Engineer: Which surface of human Hikeshi does this minibinder cover?
Target: MFGCLVAGRLVQTAAQQVAEDKFVFDLPDYESINHVVVFMLGTIPFPEGMGGSVYFSYPDSNGMPVWQLLGFVTNGKPSAIFKISGLKSGEGSQHPFGAMNIVRTPSVAQIGISVELLDSMAQQTPVGNAAVSSVDSFTQFTQKMLDNFYNFASSFAVSQAQMTPSPSEMFIPANVVLKWYENFQRRLAQNPLFW
Starting binder: SPIQEEFEKLMERAEFYFEWAEKYYEYGDKEYALLYFEFAARIFRKAAELAKKNNDPESYKEAKEYAEEAQKYAEEIQKELEK

Modelled complex:
């Protein structure tokens, strides 16, 4: 149903389903996380008139969960980036997860997704920090993903001495990846919305 | 009064969505702009119904006009996304 991605970490696609309409992802080491991406695994849409309210939860000084509304995903907006770095000391929101038996480790935050009617989703507002998920946040996330991709792809570069070419094999010189990376960074710096 | 307080809370929430819809549109996130204008319109209509039940025609007119404006922006953005 849903995926959860943090830059530099493996994508999570196996949410804990805590109710028919409620899903949870664990976020270990949450204090190091600035942004989280929540997206629909694109095979089954929300029923008509419904969407997903996305919450962030962390333990307060007493160990009690604090839940904050980050925003939404819908059929019309199936993925969204949420800023969580400023939320870790904020006030809680009303939320649908309160009475549930959700397994929780004290140092682990959670992303909760509640499938709801659109009219119900509109009844409260996201916390202020998350509501500013902007082009600037998307640009920063994209840059970190590109850095990660470049470092990963570069680790698979092969020297000419390691190649055993055949007539049907094609090779891409590693410097082509670097040139593309540098060009993409330059274009993004000139116009963060060029894409 | 409790009814006036509820009306004011609805208007504040709808204005939040309206203002952020404008910001998302300026930032190029048309899908969130559309969603937030639709939320604003829904909440402004709810505020207008409350004002109507409270026999407050000035508040009714204000909320209804904002609901219509938000809906107009949502419809324009929907057309842009369908191109």
């Amino acid at each position: 149903m849903f995926g959860c991605l943090v830059a530099g970490r493996l994508v999570q696609t196996a949410a804990q389903q805590v109710a028919e309409d409620k899903f949870v992802f664990d976020l270990p080491d949450y204090e190091s996380i600035n942004h989280v991406v929540v997206f629909m695994l694109g095979t089954i849409p929300f029923p008509e008139g419904m969407g997903g309210s996305v919450y962030f939860s962390y333990p307060d000084s007493n160990g009690m969960p604090v839940w904050q509304l980050l925003g939404f995903v819908t059929n019309g907006k199936p993925s969204a980036i949420f800023k969580i770095s400023g939320l870790k000391s904020g006030e809680g929101s009303q939320h649908p997860f309160g009475a549930m038996n959700i397994v929780r480790t004290p140092s682990v935050a959670q992303i909760g997704i509640s499938v709801e009617l659109l009219d119900s989703m509109a009844q409260q507002t996201p916390v202020g920090n998350a509501a500013v998920s902007s082009v600037d946040s998307f640009t920063q996330f994209t840059q970190k993903m590109l850095d990660n991709f470049y470092n990963f792809a570069s680790s698979f570069a092969v020297s000419q001495a390691q190649m055993t070419p055949s007539p049907s094999e094609m090779f891409i010189p590693a410097n082509v990846v670097l040139k593309w990376y540098e060009n993409f960074q330059r274009r993004l710096a000139q116009n963060p919305l060029f894409w | 009064s409790p009814i006036q307080e509820e009306f004011e809370k609805l208007m504040e929430r709808a204005e939040f969505y309206f203002e952020w819809a404008e910001k998302y549109y300026e930032y190029g996130d048309k899908e969130y702009a559309l969603l937030y204008f639709e939320f604003a319109a829904r909440i402004f209509r709810k505020a207008a119904e409350l004002a109507k039940k409270n026999n407050d025609p000035e508040s009714y007119k204000e909320a209804k006009e904002y609901a219509e404006e938000a809906q107009k922006y949502a419809e324009e953005i929907q057309k842009e996304l369908e191109k």

Analyst: It covers a strand patch around Phe72, nearby Lys77, and a helix-and-loop stretch from Leu118 to Val135. The binder's first helix follows the loop, while its second covers target Phe72 and Ala122. All structures here are predictions, and every outcome is inferred from them rather than measured.

Engineer: What about F16Y/Y27L/K64I? Binder Phe16 rests on target Thr125 and Pro126, Tyr27 meets target Val135, and Lys64, on the third helix, has no steady contact.

Analyst: That candidate ranks worse. Tyr16 keeps the same partners, but Leu27 only grazes target Asp136, so lost packing may be responsible.

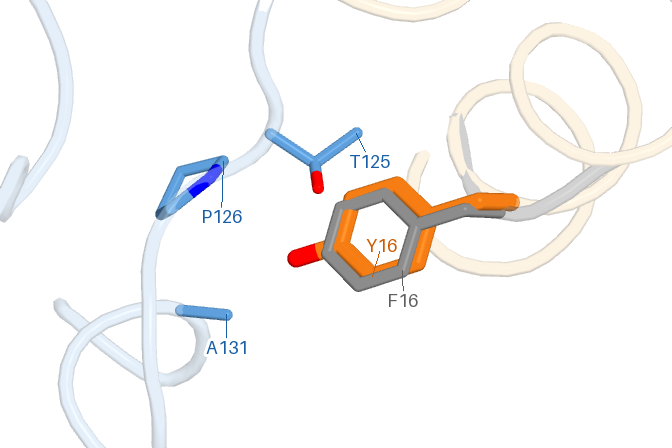
F16Y beside target Thr125, Pro126 and Ala131, with the old side chain gray, the new orange and the target blue. In every panel, a dashed line is a polar contact in that particular model; the text goes by what most predictions agree on, which may be fewer bonds.

Engineer: And F16L/Y17I/Y24L/R42K/K46Y? Besides Phe16's packing, Tyr17 and Tyr24 hydrogen-bond to the target backbone, Arg42 pairs with target Asp119, and Lys46 brushes target Gln123.

Analyst: It is predicted to bind far worse, with no reliable placement. Removing three aromatic rings probably strips away too much packing, though no mutation is isolated.

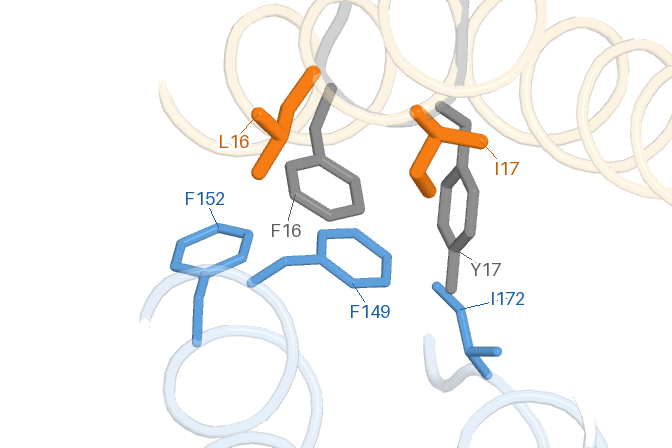
Y17I/F16L with target Phe149, Phe152 and Ile172, the old binder overlaid on the new pose.

Engineer: F16Y/Y17H/W20F/Y27T/K64I? Tyr17 also lies against target Phe72, Thr125 and Pro126, and Trp20 against target Ala131 and Val132.

Analyst: This ranks better and becomes the incumbent, the design carried forward. The binder shifts: Tyr16 hydrogen-bonds to the target backbone at Pro126 and Gly128, and His17 at Ala122 and Gln124. Phe20 meets target Pro126 and Gly128. Polar rings plausibly suit this exposed backbone, but the mutations share the credit.

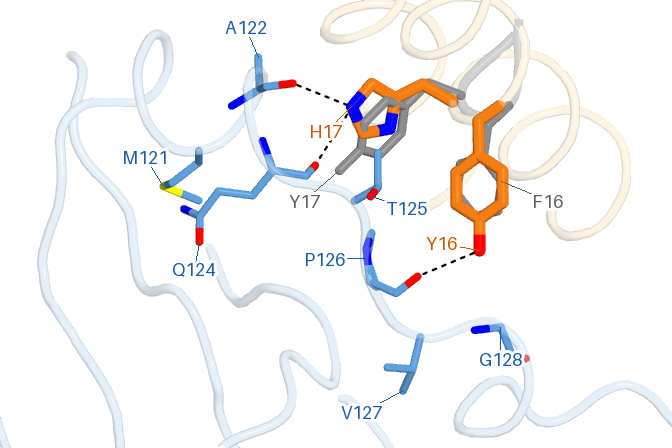
Y17H/F16Y with target Ala122, Gln124, Pro126 and Gly128.

Engineer: K23L/T27L? Lys23 has no steady partner, and Thr27 touches target Val135.

Analyst: The modelled interaction gets weaker. Leu23 skims target Ala131, while Leu27 meets target Ser133 and hydrogen-bonds through its backbone to Ser134. These added contacts don't explain the decline.

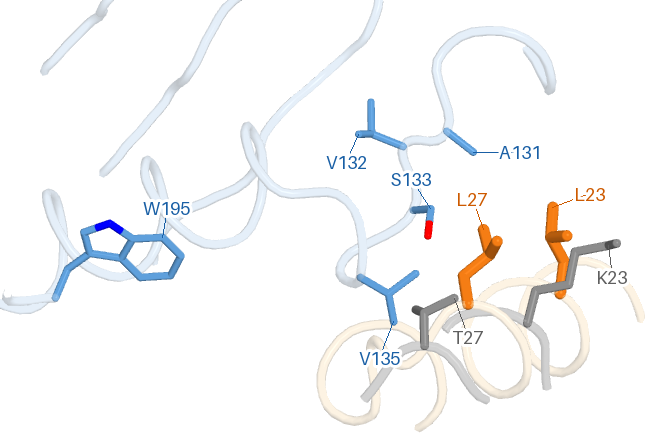
T27L/K23L with target Ala131, Ser133 and Val135.

Engineer: F20I/T27L, also replacing the ring that lies on target Pro126 and Gly128?

Analyst: It ranks about the same, so the incumbent stays. Ile20 has no lasting contact and Leu27 meets target Ser133, suggesting that ring is dispensable here.

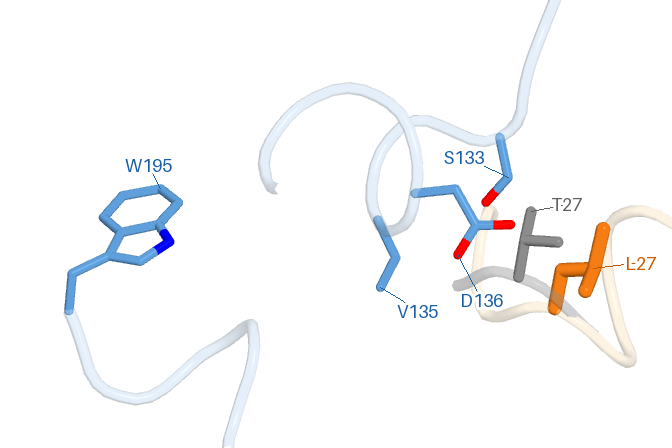
T27L with target Ser133, Val135 and Asp136.

Engineer: Y16W/K23R/T27K? Tyr16 bonds to the target backbone, Lys23 is free, and Thr27 touches target Val135.

Analyst: That is a poorer predicted binder. Trp16 keeps target Thr125 but loses the backbone bonds, neither Arg23 nor Lys27 engages, and binder Phe20 loses its packing. Those losses together may explain it.

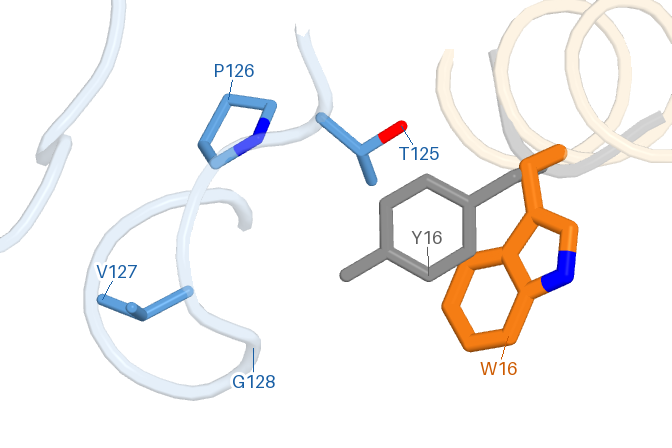
Y16W with target Thr125 through Gly128.

Engineer: T27L/E49Q? Alongside Thr27, that changes Glu49, which has no steady target contact.

Analyst: It ranks slightly worse. Leu27 trades target Val135 for Ser133, and Gln49 stays unengaged. Leucine at 27 seems to offer little in any combination so far.

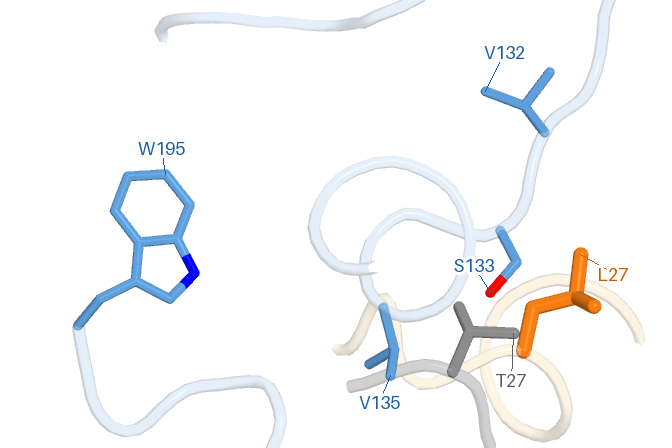
T27L with target Val132, Ser133 and Val135.

Engineer: Y16T/T27I/F39W/I43T? Beyond the loop contacts of Tyr16 and Thr27, Phe39 nestles among target Phe72, Leu118, Met121 and Ala122, and Ile43 meets target Ala122 and Gln123.

Analyst: The candidate is predicted to bind worse. The pose moves, Trp39 loses target Leu118, and both threonines make only glancing contact, although Ile27 spans target Ser133 to Val135. The hydrophobic patch may be filled less well.

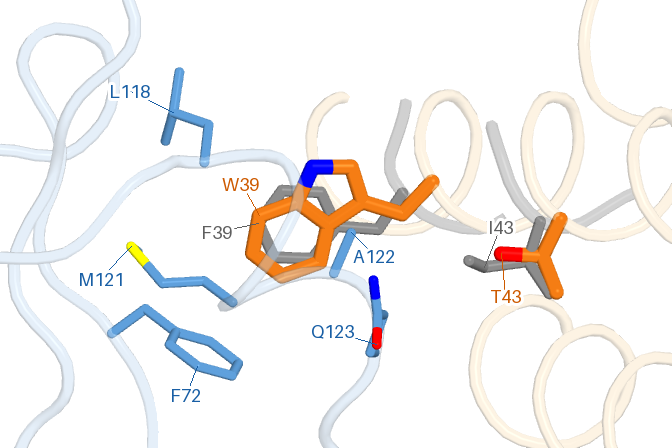
F39W/I43T with target Phe72, Leu118, Met121 and Ala122.

Engineer: Y16H/F20W/K23R/T27M/I43V? Tyr16, Phe20 and Thr27 hold the target loop, Ile43 meets its helix, and Lys23 is free.

Analyst: The modelled interaction gets slightly stronger, making this the incumbent. His16 touches target Thr125, Met27 target Ser133 and Val43 target Ala122, while Trp20 and Arg23 lack steady partners. Binder Arg42 gains packing against target Leu118 and Ala122, perhaps offsetting lost backbone bonds.

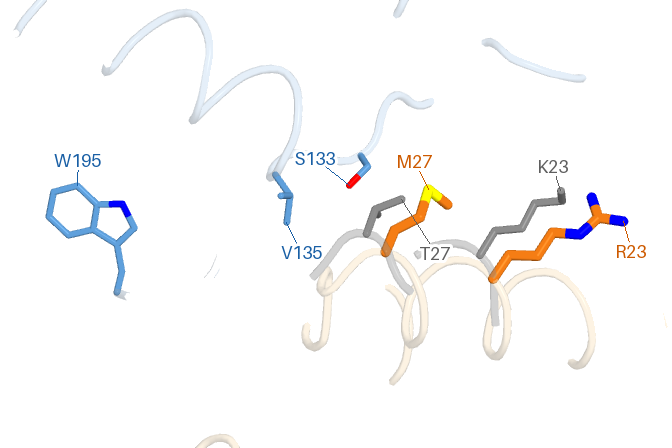
T27M/K23R with target Ser133, Val135 and Trp195.

Engineer: E31S/I64K? Glu31 leans on target Gly76 and Lys77, and Ile64 is unengaged.

Analyst: It ranks worse. Ser31 hydrogen-bonds to the backbone of target Gly76 and still touches Lys77, while binder Lys64 finds no partner. Removing negative charge beside a target lysine could be the cost, but an indirect effect of I64K remains possible.

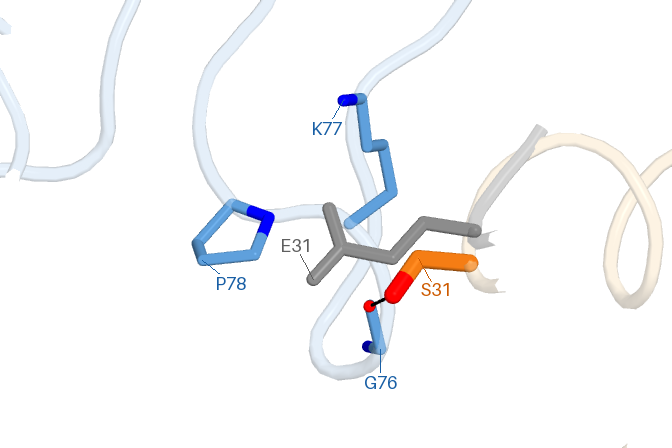
E31S with target Gly76, Lys77 and Pro78.

Engineer: H17Q/L35K? His17 bonds to the backbone of target Ala122, and Leu35 covers target Phe72 and Thr74.

Analyst: This is a far poorer predicted binder, without a dependable pose. Burying lysine's charge against a phenylalanine ring is probably costly, and losing the histidine may contribute.

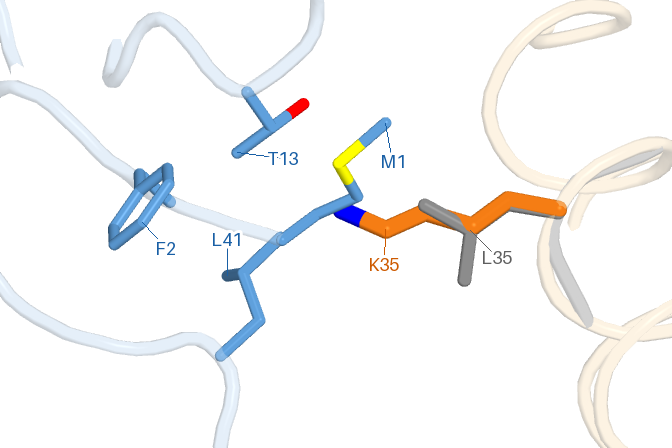
L35K with target Met1, Phe2, Thr13 and Leu41, the old binder overlaid on the new pose.

Engineer: H16W/M27W/K46R? His16 touches target Thr125, Met27 touches target Ser133, and Lys46 scarcely reaches target Gln123.

Analyst: It is predicted to bind better and takes over as incumbent. Trp27 stretches across target Ala131, Val132 and Ser133, its backbone bonding to Ser134. Trp16 covers target Thr125 and Pro126, Arg46 meets target Gln123, and His17 regains its bond to target Gln124. Broad rings may cover the loop better, but Trp16 also appears in a losing candidate, so context seems to matter.

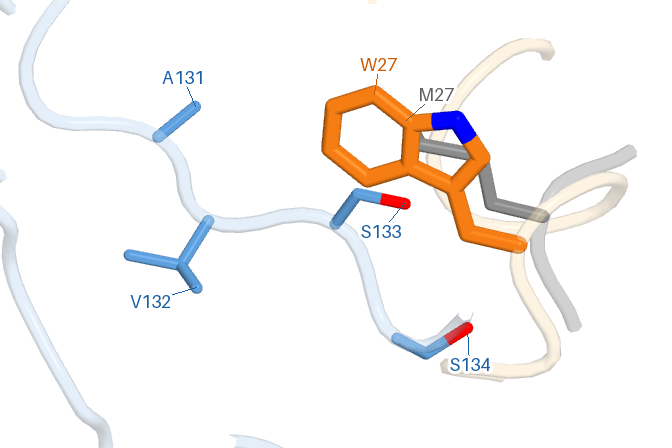
M27W with target Ala131 through Ser134.

Engineer: R13Y/E31Q/V43S? Arg13 hydrogen-bonds to the backbone and side chain of target Gln123, Glu31 adjoins target Lys77, and Val43 touches target Ala122.

Analyst: The modelled interaction weakens. Tyr13 touches target Gln123 without those bonds, Gln31 keeps its partners but lacks the charge, and Ser43 bonds to the backbone of target Ala122. That bond apparently cannot repay the losses.

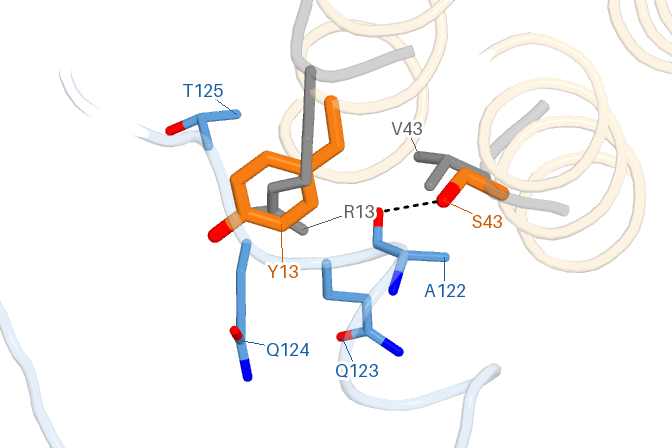
R13Y/V43S with target Ala122 through Thr125.

Engineer: L10M/E26D? Leu10 grazes target Gln123, and Glu26 has no steady partner.

Analyst: The ranking is essentially unchanged, and the incumbent stays. Neither new residue engages the target, which probably explains it.

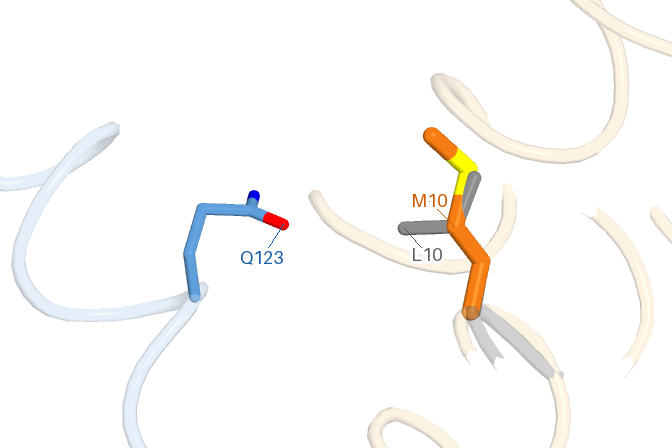
L10M with target Gln123.

Engineer: Which design is best overall?

Analyst: The one completed by H16W/M27W/K46R, which ranks far better than the start and has a confidently predicted interface. Altogether it carries F16W/Y17H/K23R/Y27W/I43V/K46R/K64I.
Final binder: SPIQEEFEKLMERAEWHFEWAERYYEWGDKEYALLYFEFAARVFRRAAELAKKNNDPESYKEAIEYAEEAQKYAEEIQKELEK

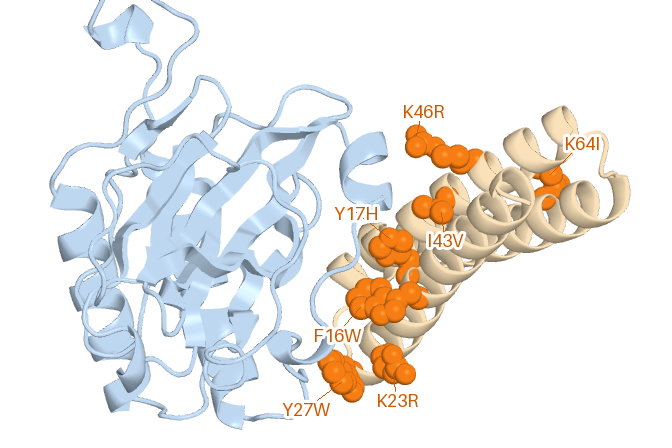
The final complex, with the target pale blue, the binder pale orange and side chains differing from the start as orange spheres.

Engineer: What does this target want from a binder?

Analyst: The predictions favor a hydrophobic center, with binder Tyr32, Leu35, Tyr36 and Phe39 around target Phe72, and Val43 on target Ala122. Complementary charges flank it: binder Asp29 and Glu31 near target Lys77, and Arg42 at target Asp119. Binder Arg13 and His17 supply hydrogen bonds along target Ala122 to Gln124, with Arg46 packed alongside, while large rings at binder positions 16 and 27 cover the loop. Position 20 appears more tolerant.

They disfavor combinations that put charge at 35, enlarge 39, make 43 polar, remove Arg13 or Glu31, or strip several rings from the first helix. Because every candidate combines mutations, each single-position preference remains an inference.